The antibody Fv covers a largely helical surface of an eCIS core domain-containing protein from Bacteroidota, where exposed hydrophobic side chains lie among charged ones.

Target sequence: MDVKDIRIKEKSLKARIAAWVLGVDNVAFTLGKTIYLHNASKLEFLCDERWVKHELEHVEQFRRHGFLPFVFKYFIETLRKGYYNNKYEVEARQAERR

Starting Fv: VH: QVQLVQSGAEVKKPGASVKVSCKASGYTSNEFTINWVRQATGQGLEWMGWIHMLFDEKGYAQKFQGRVTMTRNTSISTAYMELSSLRSEDTAVYYCARLIYTDGSGYFDYWGQGTTVTVSS VL: QSVLTQPPSVSAAPGQKVTISCSGSSSNIGSYSVSWYQQLPGTAPKLLIYDNNKRPSGIPDRFSGSKSGTSATLGITGLQTGDEADYYCGTFDIKEEYKWVFGGGTKLTVL

Here is the predicted structure of the unmutated complex.
């Protein structure tokens, strides 16, 4: 994976809205090749190997499925299985251990 | 075992620049940051900034913005810290250290031996 | 001046017990695990305690750590003359521009 194309943005409104919806204090939110952070610094995120691997799997899912197709597939899977059991979230959690 | 080896002592005049190197060895992946910390004689530790050895990411403490540049050469596993417009207050020992993060805990597990930089007229 | 506050010095006799405090805020110790570093005279700092209370291999169990609220404490029992050093706490801080902070350091003298 070529990590040089990946962008990380702190203090993101998108990530703040996601944190509010999920009821958590901090979150990383991945769209395409961009990882958006709320209430977490780049240093904190990049030092957390498992967290980085989780979001990198989402980057790879966007590449593999295509941007818009993946958004649709992710949405449908969330409706079927919920957030935690969404197969794409399960894949990302499995990537943390690789 | 991870080892961080720094370049030797430097003596500089005010207004000059210094570039300190930190060679890392004994690690299995580049998924870590090298942080720079300085310590003036009889003073505490002062964090200066960080550079990631894999991602194209770095950050500097606000005090050093505009005077510090951190770079790396991944082919030789070496990080660099360059401090410009030196003043006598920059006289200190400069350390590199590896910051790691495990299960919500960040800490510096390995430190370089330190590089003494003396700024005198 | 440090974001994390430590006493400038502490002292005790060999065999005694000492504690070193580290006071912070909700943006640092209140949100993140604390690590402690020992700096023997003329040497680089060395990791002593991580994740609030864990010891790396080679650190004897007479060194201990704890965290409560926005404060952390390093405990040392059975003091030896070789424990005479400077001790620093450190952690992340999400509100500080530089992202990592150290305490001001505590000089331990063994009398």
């Amino acid at each position: 994976m070529d990590v040089k194309d990946i962008r990380i943005k702190e203090k993101s409104l998108k990530a703040r809205i996601a944190a509010w919806v999920l009821g958590v204090d901090n979150v990383a939110f991945t769209l395409g090749k961009t990882i958006y952070l709320h209430n977490a610094s780049k240093l904190e995120f990049l030092c957390d190997e498992r967290w980085v691997k989780h979001e990198l799997e989402h980057v790879e899912q966007f590449r593999r499925h295509g941007f818009l197709p993946f958004v649709f597939k992710y949405f449908i899977e969330t409706l079927r299985k919920g957030y935690y059991n969404n197969k794409y979230e399960v894949e990302a959690r499995q990537a943390e251990r690789r | 075992q991870v080892q961080l080896v720094q370049s030797g002592a430097e003596v500089k005049k005010p207004g000059a620049s210094v570039k300190v190197s930190c060679k890392a060895s004994g690690y299995t992946s580049n998924e870590f940051t090298i942080n720079w910390v300085r310590q003036a004689t009889g003073q505490g530790l002062e964090w200066m900034g960080w550079i990631h050895m894999l991602f194209d990411e770095k950050g500097y403490a606000q005090k050093f913005q505009g005077r510090v540049t951190m770079t790396r050469n991944t082919s030789i596993s070496t990080a660099y810290m360059e401090l410009s417009s030196l003043r006598s207050e920059d006289t200190a020992v400069y350390y590199c250290a590896r910051l790691i993060y495990t299960d919500g805990s960040g800490y510096f597990d390995y430190w370089g031996q330190g590089t003494t930089v003396t700024v005198s007229s | 001046q440090s974001v994390l506050t430590q006493p400038p010095s502490v002292s005790a006799a060999p065999g005694q017990k000492v504690t070193i405090s580290c006071s912070g805020s909700s943006s640092n110790i209140g949100s993140y695990s604390v690590s402690w570093y020992q700096q023997l005279p003329g040497t680089a700092p060395k990791l002593l305690i991580y994740d609030n209370n864990k010891r790396p291999s080679g650190i004897p169990d007479r060194f201990s750590g704890s965290k409560s609220g926005t404060s952390a404490t390093l405990g040392i029992t059975g003091l030896q003359t070789g424990d005479e050093a400077d001790y620093y706490c450190g952690t992340f801080d999400i509100k500080e521009e530089y992202k990592w902070v150290f305490g001001g350091g505590t000089k331990l003298t063994v009398l």

Binder residues carry H: for the heavy chain or L: for the light chain, target residues have no prefix, and numbering is sequential along each chain. All structures here are computed models, so every effect on binding is a prediction. Each design is built from the best so far, called the reference, and compared with it.

## Design 1: H:E31I

H:E31I, in CDR-H1, gives higher predicted affinity. The glutamate sits near the like charge of E49, whereas isoleucine rests against E49, V52 and K53. H:S29 also gains a hydrogen bond to E49. Relief of repulsion and added packing probably both contribute, and this design becomes the reference.

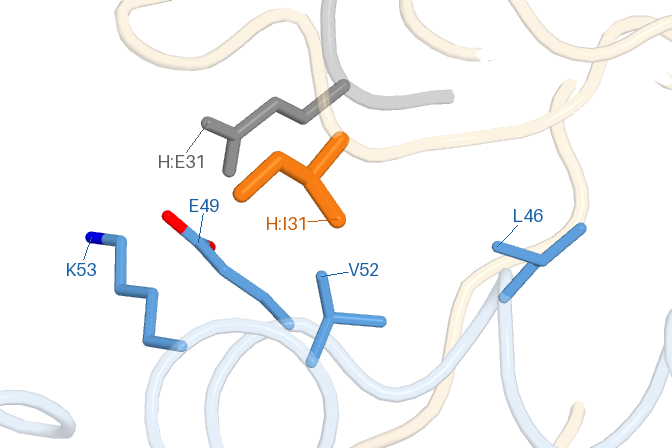
H:E31I with the old side chain gray, the new one orange, and target residues L46, E49, V52 and K53 blue. These views use one predicted model apiece and draw its polar contacts as dashes; the discussion ignores those that don't recur across predictions.

## Design 2: H:T102I

With H:T102I in CDR-H3, predicted affinity is about the same. Neither side chain keeps a contact with the target, so the added hydrophobic surface seems to go unused. Elsewhere, L:I94 meets A40 while L:Y98 leaves S41. The reference stands.

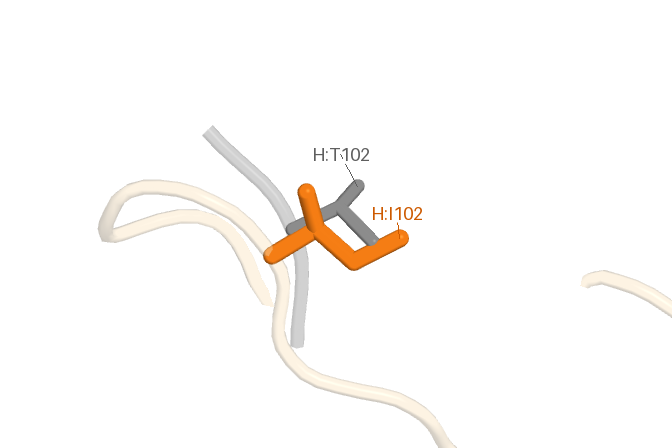
H:T102I, with no target residue near enough to draw.

## Design 3: H:F55H

The CDR-H2 edit H:F55H is inferior by the score. Phenylalanine lies on a hydrophobic patch formed by V3, I6, I8, L46, V52 and L56. Histidine adds contact with K4 and a hydrogen bond to the I6 backbone, but loses V52 and L56. A polar ring probably suits this patch poorly, and the edit is dropped.

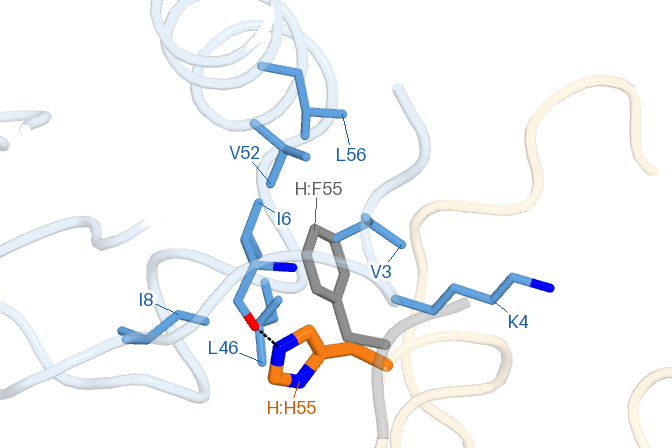
H:F55H among V3, K4, I6, I8, L46, V52 and L56.

## Design 4: L:F92W

L:F92W, in CDR-L3, is roughly level with the reference by the score. Both rings lie against L43 and E44, so the larger indole finds no new partner. Phenylalanine stays.

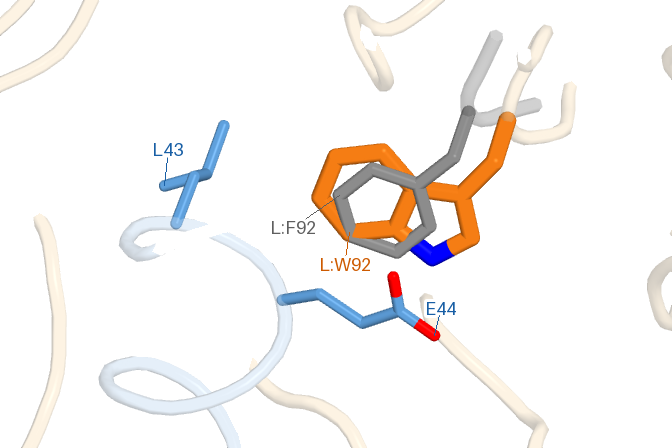
L:F92W beside L43 and E44.

## Design 5: H:F55L

H:F55L is superior by the score and joins the reference. Leucine keeps V3, I6 and L46 but gives up I8, V52 and L56. Meanwhile H:E57 picks up I8, H:T33 reaches L46, and H:Y101 loses D48. A smaller side chain that remains nonpolar may let its neighbors settle against the target.

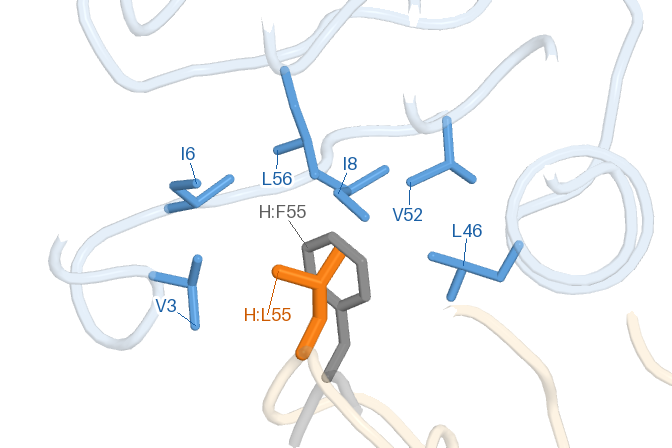
H:F55L with V3, I6, I8, L46, V52 and L56.

## Design 6: H:Y101R

After H:Y101R in CDR-H3, predicted affinity hardly moves. Arginine trades the tyrosine's packing against E44 for packing and a salt bridge with D48, and H:T33 loses C47. Both residues touch C47 and make a backbone-to-backbone hydrogen bond with it. Gains and losses appear to cancel, and tyrosine is retained.

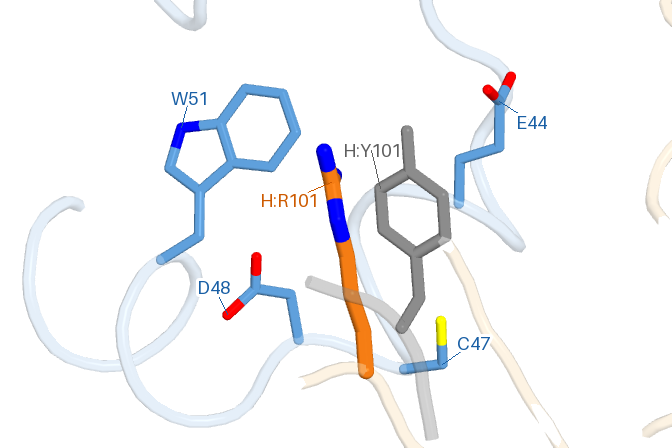
H:Y101R near E44, C47, D48 and W51.

## Design 7: L:Y32N

L:Y32N, in CDR-L1, gives lower predicted affinity. Tyrosine lies against E44 and hydrogen-bonds to it, while asparagine only grazes it. The amide can donate a hydrogen bond but is probably too short to deliver one here. The edit is discarded.

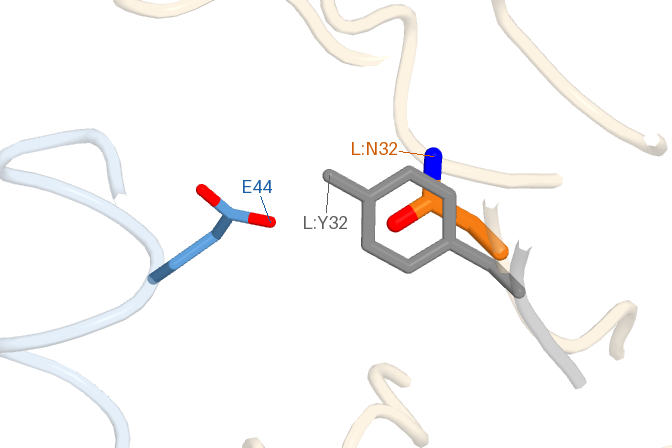
L:Y32N opposite E44.

## Design 8: H:M53L

The CDR-H2 edit H:M53L is neutral by the score. Neither residue engages the target steadily. H:H52 loses its hydrogen bond to the L46 backbone at no evident cost, and the reference keeps methionine.

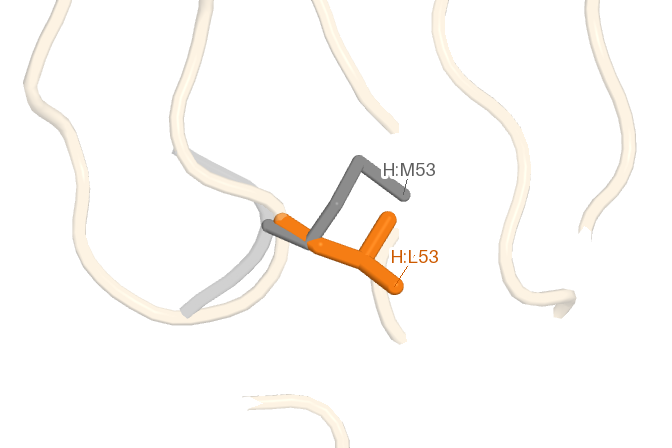
H:M53L, with the target outside drawing range.

## Design 9: H:L55V and H:T102S

Together, H:L55V and H:T102S are inferior by the score, and neither is kept. Valine holds L46 but loses V3 and I6, and serine gives up the threonine's faint contact with D48. Elsewhere, H:T33 leaves L46, H:Y101 gains D48 and L:Y98 gains E10. Valine's shorter reach is the likelier cause, although the pair does not separate the two effects.

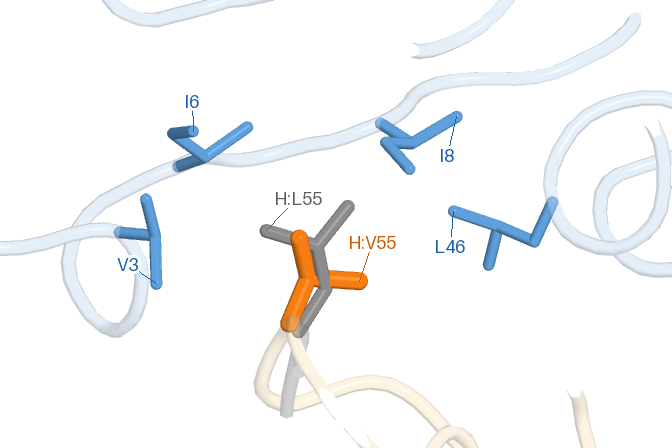
H:L55V with V3, I6, I8 and L46.

## Design 10: L:E97K

Reversing a CDR-L3 charge with L:E97K leaves predicted affinity essentially unchanged. Glutamate only brushes S41 and lysine has no lasting contact, suggesting that charge matters little here. The reference is unaltered.

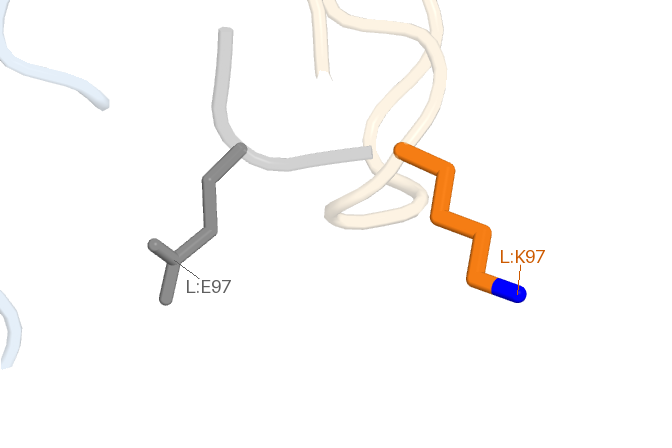
L:E97K with the old binder overlaid on the new pose and no target residue close enough to show.

## Design 11: L:S33G and L:Y98V

With L:S33G in CDR-L1 and L:Y98V in CDR-L3, predicted affinity is higher. The tyrosine only skims L43, whereas valine packs against S41 and E44, and L:F92 loses its contact with E44. Neither serine nor glycine at L:33 holds a target contact. The compact valine may fit this edge better, but glycine could also act through loop shape, so the credit belongs to the pair. Both enter the reference.

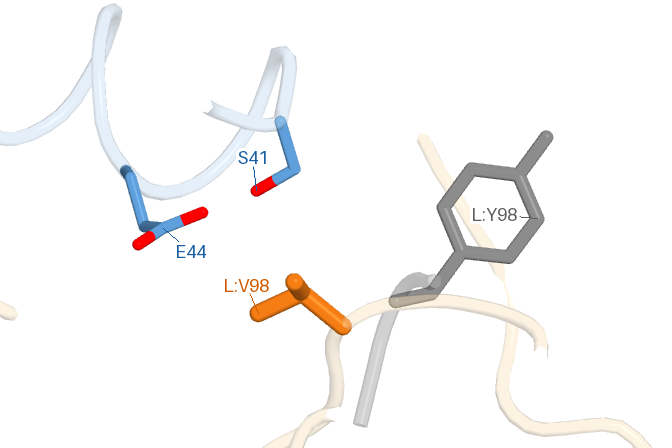
L:Y98V beside S41 and E44.

## Design 12: L:Y32R

L:Y32R is comparable to the reference by the score. A salt bridge to E44 replaces the tyrosine's hydrogen bond and packing, and L:F92 regains E44. Set beside the asparagine result, this suggests that the position needs a polar group with enough reach, whether charged or not. Tyrosine remains.

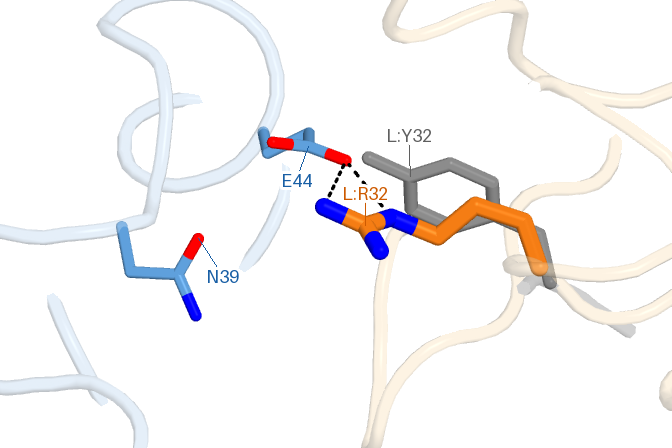
L:Y32R near N39 and E44.

## Design 13: H:T102I

On the current reference, H:T102I again makes little difference to predicted affinity. Threonine and isoleucine both make only glancing contact with D48, and the edit is not adopted.

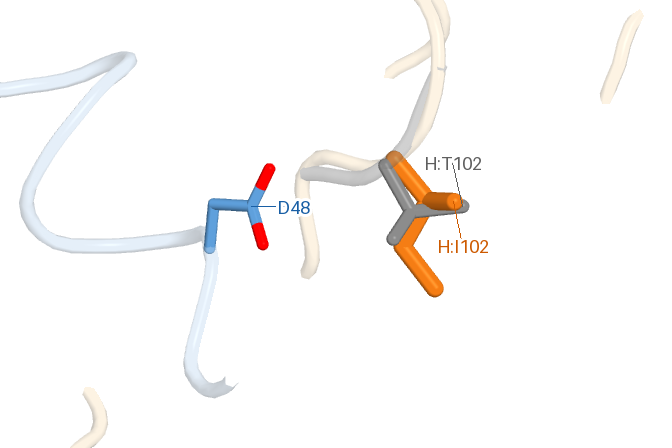
H:T102I next to D48.

## Design 14: H:S29G

H:S29G, in CDR-H1, yields similar predicted affinity. Removing the hydroxyl removes its hydrogen bond to E49, and the bond from H:H52 to the L46 backbone also disappears. The contacts do not explain why these losses are tolerated. Serine is kept.

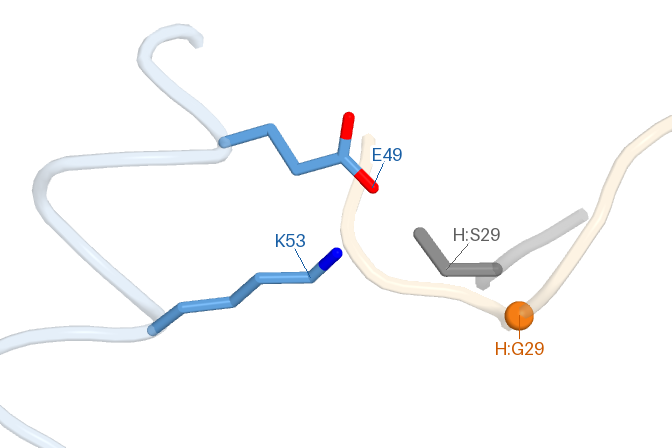
H:S29G with E49 and K53.

## Design 15: H:H52K

For H:H52K in CDR-H2, predicted affinity is lower. Like histidine, lysine touches L46 and hydrogen-bonds to its backbone, but the surroundings shift. H:T33 exchanges packing on L46 for a hydrogen bond to its backbone, and H:W47 loses L43. E49 loses its bond with H:S29 while gaining a salt bridge with H:R98 and contact with H:I100. Lost packing on the two target leucines may outweigh the gains, though these mixed changes give no firm explanation. Histidine stays.

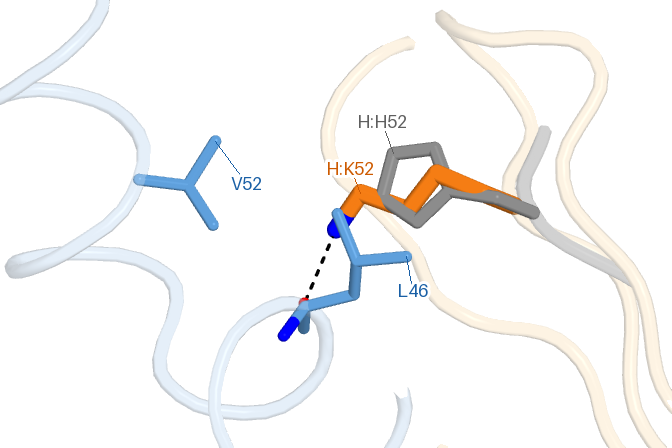
H:H52K beside L46 and V52.

## The resulting Fv

Design 11 is the best overall and is far superior to the start by the score. It carries H:E31I, H:F55L, L:S33G and L:Y98V.

Final Fv: VH: QVQLVQSGAEVKKPGASVKVSCKASGYTSNIFTINWVRQATGQGLEWMGWIHMLLDEKGYAQKFQGRVTMTRNTSISTAYMELSSLRSEDTAVYYCARLIYTDGSGYFDYWGQGTTVTVSS VL: QSVLTQPPSVSAAPGQKVTISCSGSSSNIGSYGVSWYQQLPGTAPKLLIYDNNKRPSGIPDRFSGSKSGTSATLGITGLQTGDEADYYCGTFDIKEEVKWVFGGGTKLTVL

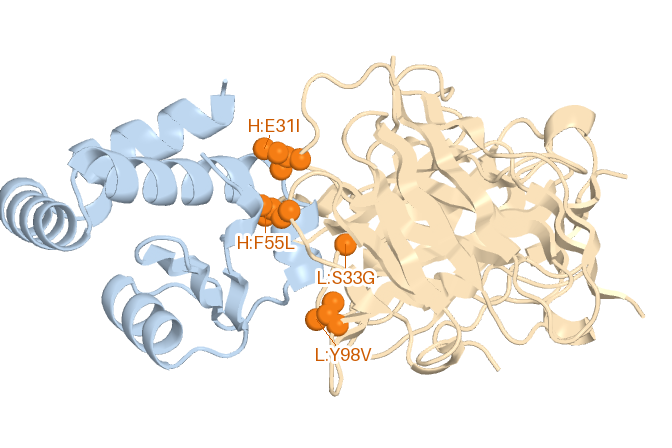
The final complex, with the target pale blue, the binder pale orange and side chains changed from the start as orange spheres.

The predictions favor a binder that covers L43, L46 and C47 with largely aromatic and aliphatic surface, supplied here by H:T33, H:W47, H:W50, H:H52, H:L99, H:Y101 and L:F92. Around this core, H:E57 pairs with K42 and the backbone of H:101 bonds to C47.

At H:31, they favor a nonpolar side chain over an acid facing E49. At H:55, leucine is the best of the residues tried against V3 and I6. E44 is best served by a long hydrogen-bond donor at L:32, either tyrosine or arginine, and valine at L:98 is favored in combination with glycine at L:33.

The modeled results argue against histidine at H:55, asparagine at L:32, lysine at H:52 and probably valine at H:55. They show little to gain from the edits tried at H:53, H:102 and L:97, which scarcely reach the target.